Engineer: This site on CsiD, a protein from Gammaproteobacteria, sets exposed hydrophobic side chains beside acidic ones and stretches of loop backbone. A nanobody has to cover the greasy parts while giving the polar groups partners to replace water.

The target sequence is: MNSDNSDSYLRQPHRVMELHNDGTYVEEDTDFNLMLKIDEQNMEGGNSLLLHLDDWEDLEKFSTHPLAFRDIRWAVPPSKNISKETYHPVFDTDVNGDLITSYIDQFAQPANFEEGVWLSELGESFESSKGIQSIRVPVGSFLLINNHMWLHGRDKFTPHEGLRRELMRQRGYFTHKKTLRKPRQ

The starting nanobody is: QVQLVESGGGSVQPGGSLRLSCVVSGYGYSIPSMGWFRQVPGKGLEWVSGIETSDGSTYYADSVKGRFTISQDNAKNTVYLQMNSLKPEDTAMYYCAALTRDLDTGRHKIYWGKGTQVTVSS

In silico complex, binder last:
């Protein structure tokens, strides 16, 4: 198996799911992420974690870095039904000129040490941001996220014998083409 | 526990040479990337050179290309920085770094050494 170490790390469901954008490894845009809480019983922790780019203290530091708009290789593990790689920067701008991101560290494949260090510092900055909001989504409720300007994750939770948790996830794009991302070349 | 220990710093006249070493210990896995950074007092941290330990690819900042050479000895878990034709502006604290992935999260993680001083002056 051509293993991607980041994939094996994501299969431990009680641990934190770090901040990311969905759809980073595909060419199609993912404008929103919808999450519906179907069932949850005896859950301790596990809140949704959200970070808007405007609330991130280090946005200017990282978005003005020489690597901010240079292509990074994003590769998925073979065990997913998507067996291709994409190249795009972490940062981009939408049609209005606002900064957006496309990022999930676990699929980032740095071409050299400089890229790897920058990605490591970027991830640490996201995960330590005081702008992170922690939200408990009630059963029967949903969370709709602008996938370009918000990073999302999930806090750790305590596994134990009565725990039940079920989520439905949907991703998509807006049919009225206010293209949030400029077309990639 | 991962530790990086630099050695080989010191004082040298302009035009001279030094070889820095960085020994990695406490790591039971292959480390995919290693490199060198430097810091001049009053300035930020500057990347100098890197090596991908898996395939031996090497990379250099423009300011050191042609003068510095990074290399590895995988049997000793050691990375070297050969610094030739040294200039006064190369004076800095040099730090070794190792880049890997956190085994729990899969996110890129960097380990730093404590640094070794290089001084180039007459």

Analyst: Every complex here is a computed model, so the binding outcomes are predictions too, with nothing measured. Numbering runs sequentially along each chain rather than by an antibody scheme. Each trial is compared with the parent sequence, meaning the best design up to that point.

Engineer: What happens with p.Ala98Phe and p.Thr105Tyr, both in CDR3?

Analyst: Predicted affinity is far lower. In the parent sequence, Ala98 grazes target Phe113, while Thr105 rests against target Glu18 and hydrogen bonds through its backbone to target Gln106. The variant cannot be placed reliably. The aromatic rings may crowd the interface, but their effects cannot be separated.

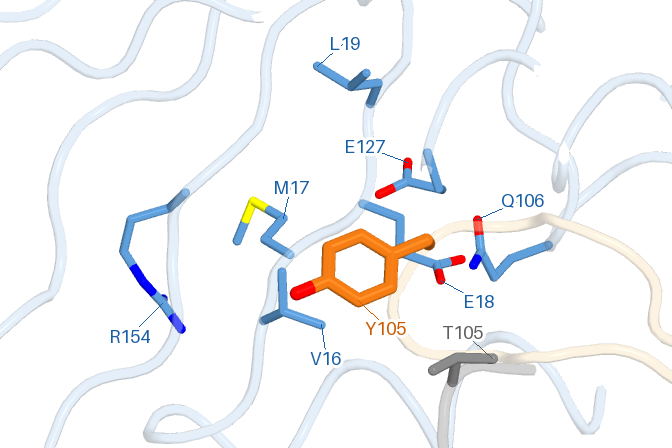
The p.Thr105Tyr replacement is overlaid on the parent pose, with the old side chain gray, the new one orange, and target residues including Glu18 and Gln106 blue. Only one of the repeated predictions is pictured each time, with dashes for its possible hydrogen bonds; the text goes by what most predictions agree on, which may be fewer bonds.

Engineer: And p.Gly106His with p.His108Lys, in the same loop?

Analyst: That is a much poorer predicted binder. Gly106 has only glancing contacts, but His108 hydrogen bonds to target Asp105 and Ser120 and nestles against target Ala108 and Pro110. No dependable pose emerges afterward. Lysine may suit that partly nonpolar spot badly, or the loop may need glycine's flexibility.

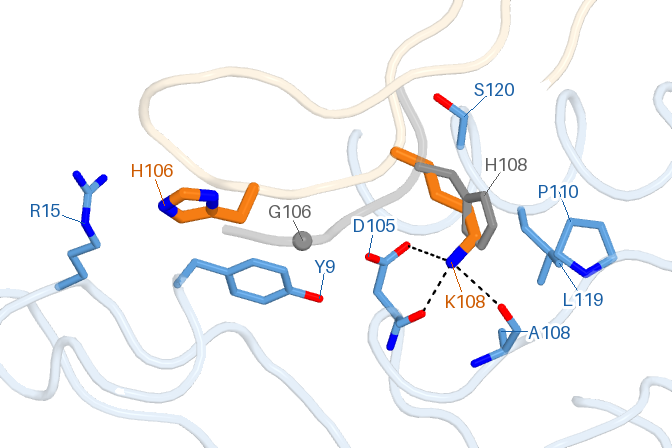
The p.His108Lys and p.Gly106His replacements appear with target residues including Tyr9, Asp105 and Ser120.

Engineer: How about p.Asp104Leu, p.Arg107Phe and p.Ile110Leu in CDR3?

Analyst: Together they are predicted to weaken binding greatly. Originally, the Asp104 backbone bonds to target Arg15, Arg107 forms salt bridges with target Glu18 and Glu124, and Ile110 lies against target Val117 and Ser120. The new arrangement is uncertain, though losing a positive charge among acids is a plausible cost.

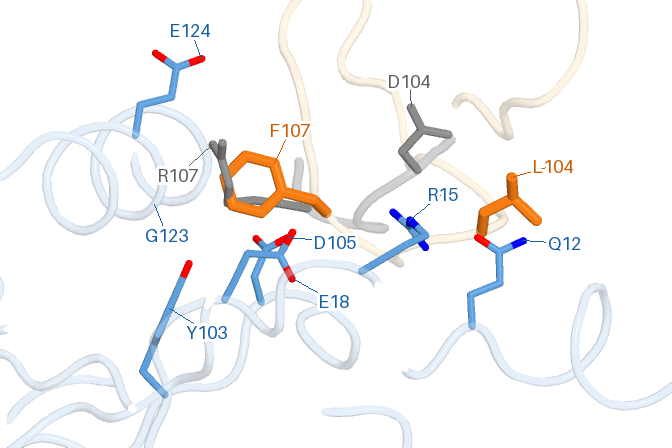
The p.Arg107Phe and p.Asp104Leu replacements are shown with target residues including Arg15, Glu18 and Glu124.

Engineer: What does p.Gly35Trp do in CDR1?

Analyst: It sharply lowers predicted affinity. Gly35 only just reaches target Phe113, and the tryptophan variant has no trustworthy placement. The indole is probably too large for the available space.

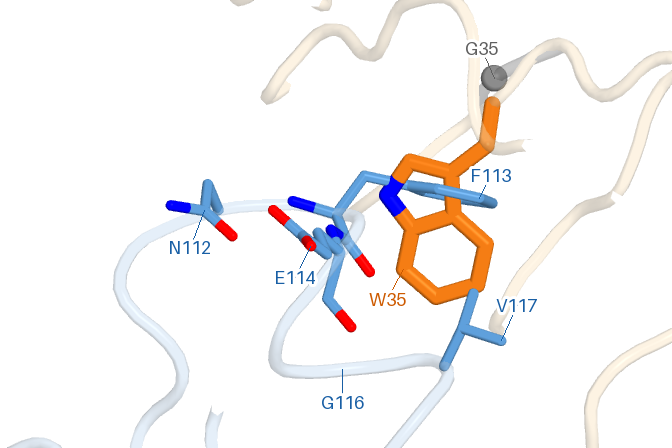
The p.Gly35Trp replacement is laid onto the parent pose near target Phe113 and Val117.

Engineer: What about p.Asp102Ser in CDR3?

Analyst: Predicted affinity is higher, and this becomes the parent sequence. Either residue merely brushes target Tyr9. Binder Thr105 gains a hydrogen bond to target Glu18 and loses its bond to target Gln106, while binder Tyr59 leaves target Asn112. These contacts do not clearly explain the gain; removing negative charge near an acidic site may help.

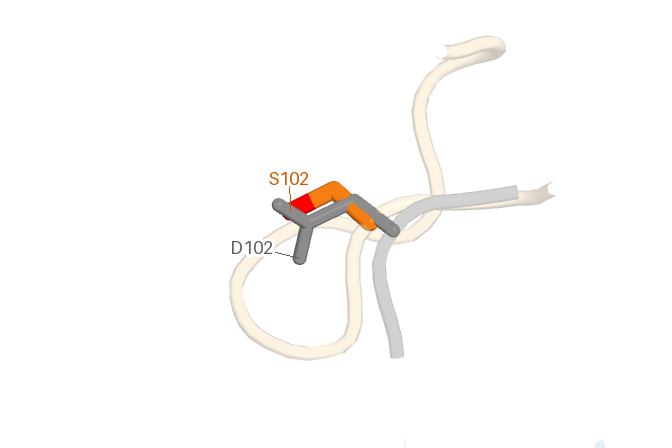
The p.Asp102Ser replacement is shown with no target residue close enough to draw.

Engineer: Suppose p.Ser30Gly in CDR1 joins p.Thr105Ser and p.Arg107Asn in CDR3?

Analyst: The result is a far poorer predicted binder. Ser30 has no persistent contact, whereas Thr105 and Arg107 both engage target Glu18. With no reliable pose, the cause is uncertain, but short, neutral asparagine cannot reproduce arginine's salt bridges.

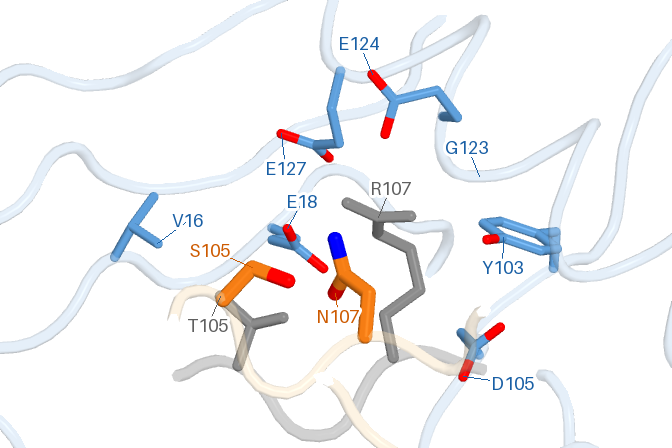
The p.Arg107Asn and p.Thr105Ser replacements are overlaid on the parent pose near target Glu18, Asp105 and Glu124.

Engineer: How does p.Gly35Leu fare with p.Tyr59Pro in CDR2?

Analyst: The pair is predicted to strengthen binding, and both are kept. Leu35 and Pro59 press against target Phe113, which glycine scarcely reached and tyrosine did not steadily contact. Binder Glu52 also engages that residue, while binder Phe37, Ala97 and Leu99 withdraw from it. The rearranged cover may suit the ring better, though neither replacement earns the credit alone.

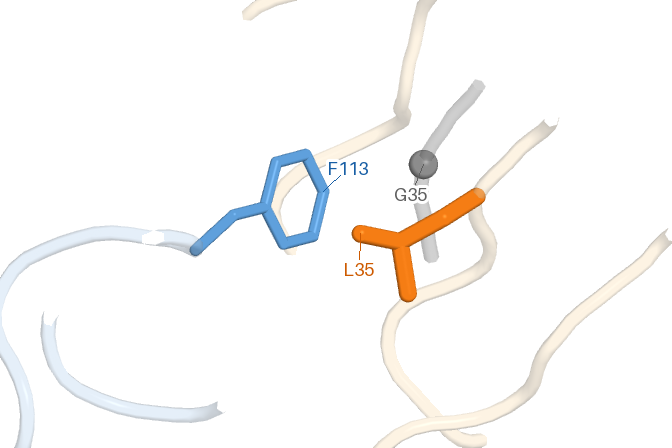
The p.Gly35Leu replacement appears beside target Phe113.

Engineer: What follows from p.Leu99Ala and p.Arg101Thr in CDR3?

Analyst: Predicted affinity is much lower. Leu99 sits against target Gly116, and Arg101 pairs with target Asp105 while bonding to the target backbone at Asp105, Gln106 and Ala108. The variant's pose is unresolved, but both new side chains are likely too short to keep those contacts.

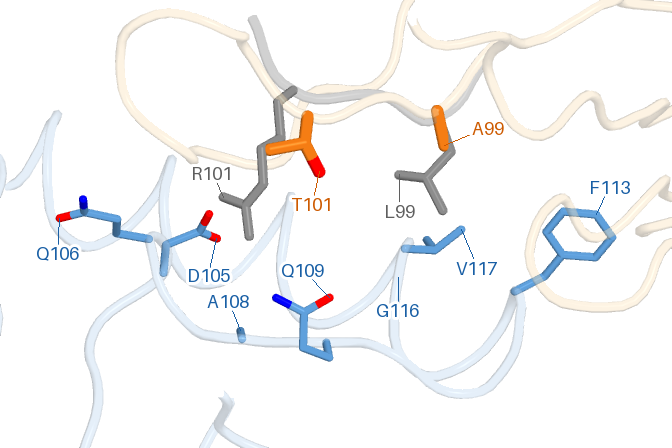
The p.Arg101Thr and p.Leu99Ala replacements are laid onto the parent pose near target Asp105, Gln106 and Gly116.

Engineer: And p.His108Ile alone?

Analyst: Predicted affinity is essentially unchanged, so the parent sequence stays. Isoleucine gives up histidine's side-chain hydrogen bond to target Asp105, keeps the backbone bond, and reaches target Gly116 and Leu119. Elsewhere, binder Thr105 loses target Glu18. Added nonpolar contact may roughly repay the polar losses.

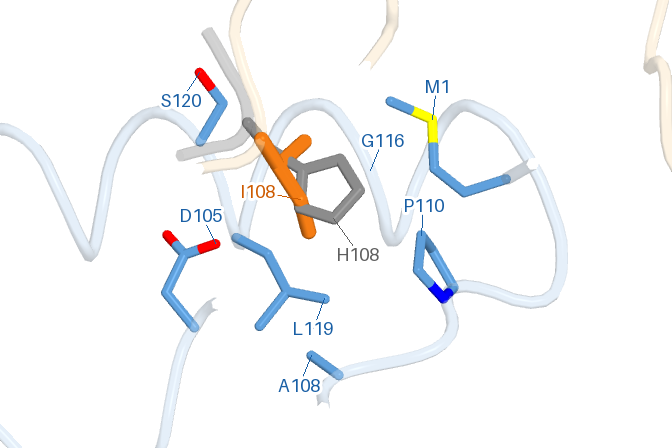
The p.His108Ile replacement is shown with target residues including Asp105, Pro110 and Leu119.

Engineer: What does p.Ile110Leu do by itself?

Analyst: It gives a better predicted binder and is carried forward. Isoleucine only skims target Val117 and Ser120 in this parent sequence, whereas leucine settles against that valine. Moving the branch farther from the backbone apparently improves the fit to the helix.

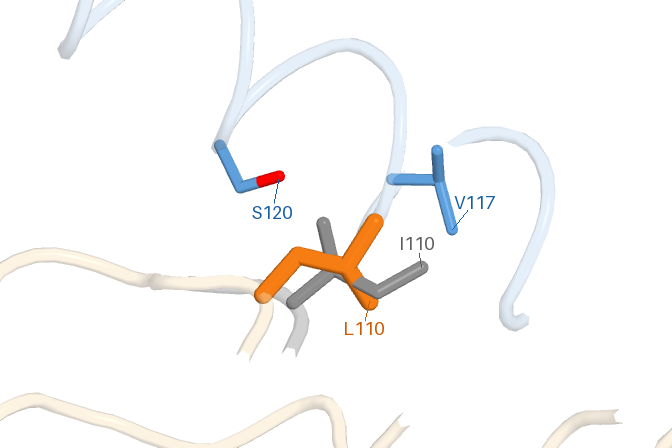
The p.Ile110Leu replacement appears with target Val117 and Ser120.

Engineer: What if p.Leu35Gly restores the original residue?

Analyst: Predicted affinity is lower, so leucine stays. Binder positions 35 and 59 both lose their hold on target Phe113. Binder Phe37 and Leu110 move onto the ring, but seemingly do not compensate.

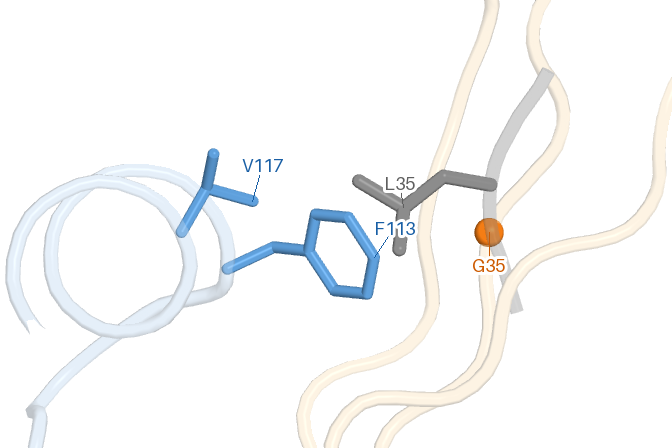
The p.Leu35Gly replacement is drawn with target Phe113 and Val117.

Engineer: How do p.Pro59Tyr and p.His108Ile behave together?

Analyst: They are predicted to strengthen binding, and both enter the parent sequence. Tyr59 keeps proline's contact with target Phe113, and Ile108 again reaches target Gly116 and Leu119. Binder Lys109 gains a salt bridge to target Glu124, and binder Arg107 bonds to the backbone of target Gly123, although some contacts with target Arg15 and Glu18 disappear. Ile108 made little difference earlier, so the gain may come from tyrosine or from the combination.

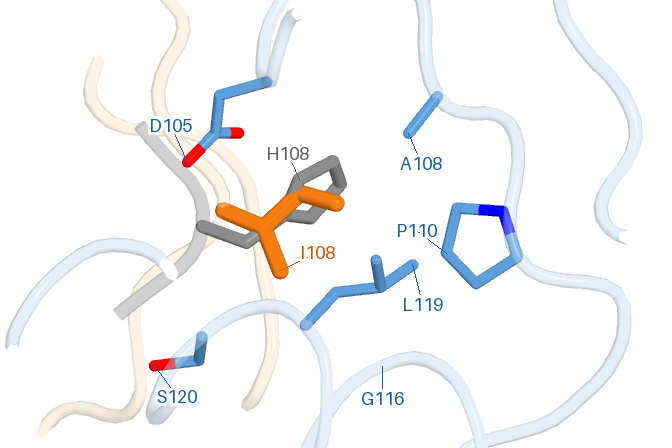
The p.His108Ile replacement appears with target residues including Gly116, Leu119 and Ser120.

Engineer: What about p.Leu35Gly with p.Leu110Ser?

Analyst: That is a poorer predicted binder, and neither is kept. Gly35 hardly reaches target Phe113, and Ser110 trades leucine's contact with target Val117 for a side-chain hydrogen bond to target Ser120. The pose shifts: binder Ser33 and Phe37 meet target Phe113, while binder Trp47 and Glu52 lose interactions with it. Losing both leucines may leave the hydrophobic patch less well covered.

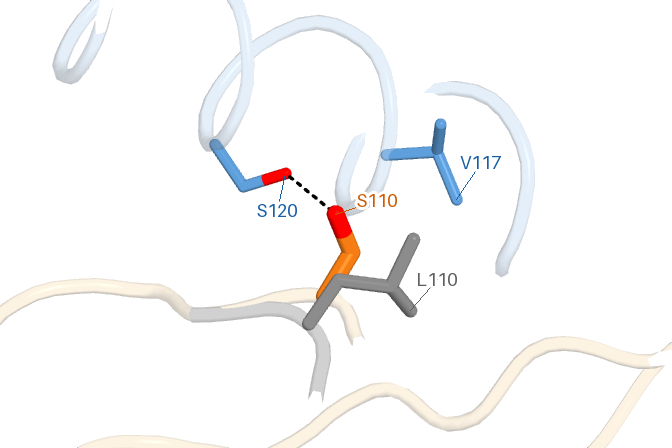
The p.Leu110Ser replacement is shown with target Val117 and Ser120.

Engineer: And p.Leu35Gly alone on this parent sequence?

Analyst: Predicted affinity is far lower. Target Phe113 loses close contact with binder positions 35, 52 and 59, although binder Phe37 moves in. The penalty exceeds that of the previous trial, suggesting that Ser110 is preferable to leucine once position 35 is glycine.

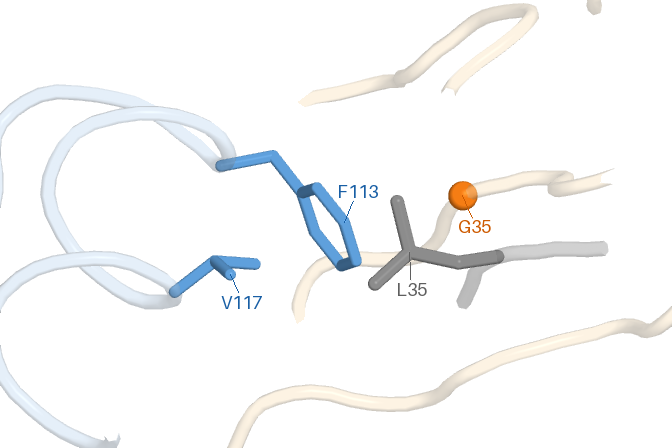
The p.Leu35Gly replacement appears beside target Phe113 and Val117.

Engineer: What comes of combining p.Leu35Gly, p.Leu99Val and p.Leu110Ser?

Analyst: Predicted affinity is higher, and all three are carried forward. Val99 retains leucine's contacts with target Phe113 and Gly116 and adds target Val117. Gly35 again contributes little contact, and Ser110 bonds to target Ser120. Binder Phe37 covers target Phe113 and Val117, and binder Ser33 bonds to the backbone of target Phe113, though binder Arg101 loses its salt bridge.

Only Val99 distinguishes this from the poorer predicted binder carrying Gly35 and Ser110, so valine makes the difference in this setting. Its compact shape may let the target helix sit more snugly.

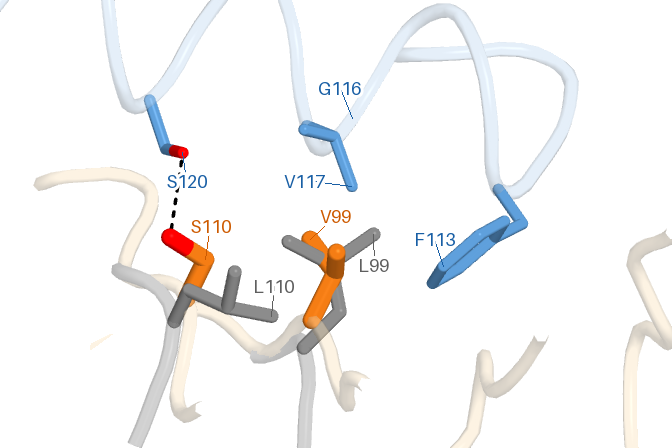
The p.Leu99Val and p.Leu110Ser replacements are drawn with target Phe113, Gly116, Val117 and Ser120.

Engineer: How about p.Ser33Arg in CDR1 with p.Arg107Tyr?

Analyst: They are predicted to weaken binding, so the parent sequence stands. Arg33 exchanges serine's bond to the target backbone at Phe113 for one at Pro110, and touches target Pro110, Asn112 and Phe113. Tyr107 still lies against target Glu18 and Asp105, but lacks arginine's salt bridges to target Asp105 and Glu124. The lost charge pairing may outweigh the added contact.

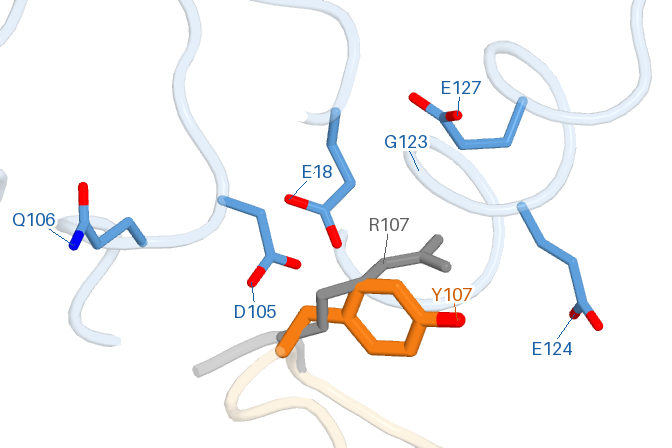
The p.Arg107Tyr replacement appears with target residues including Glu18, Asp105 and Glu124.

Engineer: What happens with p.Arg101Tyr and p.Ile108Lys?

Analyst: This is a much poorer predicted binder. Arg101 donates hydrogen bonds to the target backbone, and Ile108 sits among target Ala108, Pro110 and Leu119. The variant has no credible placement. Tyrosine probably cannot match that bonding, and lysine would bring charge into a largely nonpolar recess.

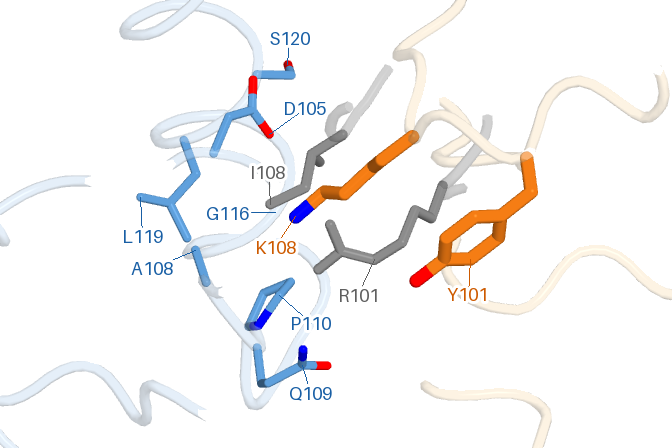
The p.Ile108Lys and p.Arg101Tyr replacements are overlaid on the parent pose near target Asp105, Pro110 and Leu119.

Engineer: Which design is best overall?

Analyst: The one carrying p.Leu99Val, p.Asp102Ser, p.His108Ile and p.Ile110Ser, with positions 35 and 59 back at their starting residues. Its predicted affinity is far higher than the starting nanobody's, and its interface is modelled with confidence.

Its sequence is: QVQLVESGGGSVQPGGSLRLSCVVSGYGYSIPSMGWFRQVPGKGLEWVSGIETSDGSTYYADSVKGRFTISQDNAKNTVYLQMNSLKPEDTAMYYCAAVTRSLDTGRIKSYWGKGTQVTVSS

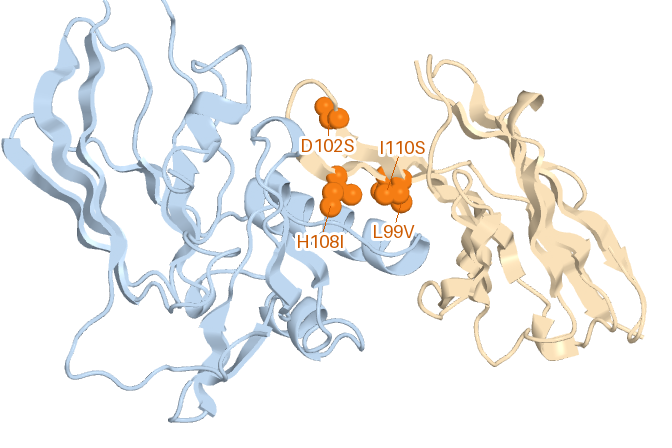
The whole final complex shows the target in pale blue and the binder in pale orange, with side chains that differ from the start as orange spheres.

Engineer: So what does this target want from a binder?

Analyst: The predictions favor a fitted hydrophobic surface over target Phe113 and Val117, supplied by binder Ala97 and Val99 with framework Phe37, Trp47 and Trp112. Size choices there are linked: with Leu99, leucine is favored at binder position 35 and then suits 110 as well, while Val99 works with Gly35 and a hydrogen-bonding Ser110.

On the polar side, they favor keeping binder Arg101 for the target backbone and binder Arg107 for the acids, with neutral serine over aspartate at 102. Binder position 108 accepts isoleucine or histidine. They argue against tryptophan at 35 and, less certainly because these replacements always came with others, against lysine at 108, aromatic rings at 98 and 105, alanine at 99, or giving up either arginine.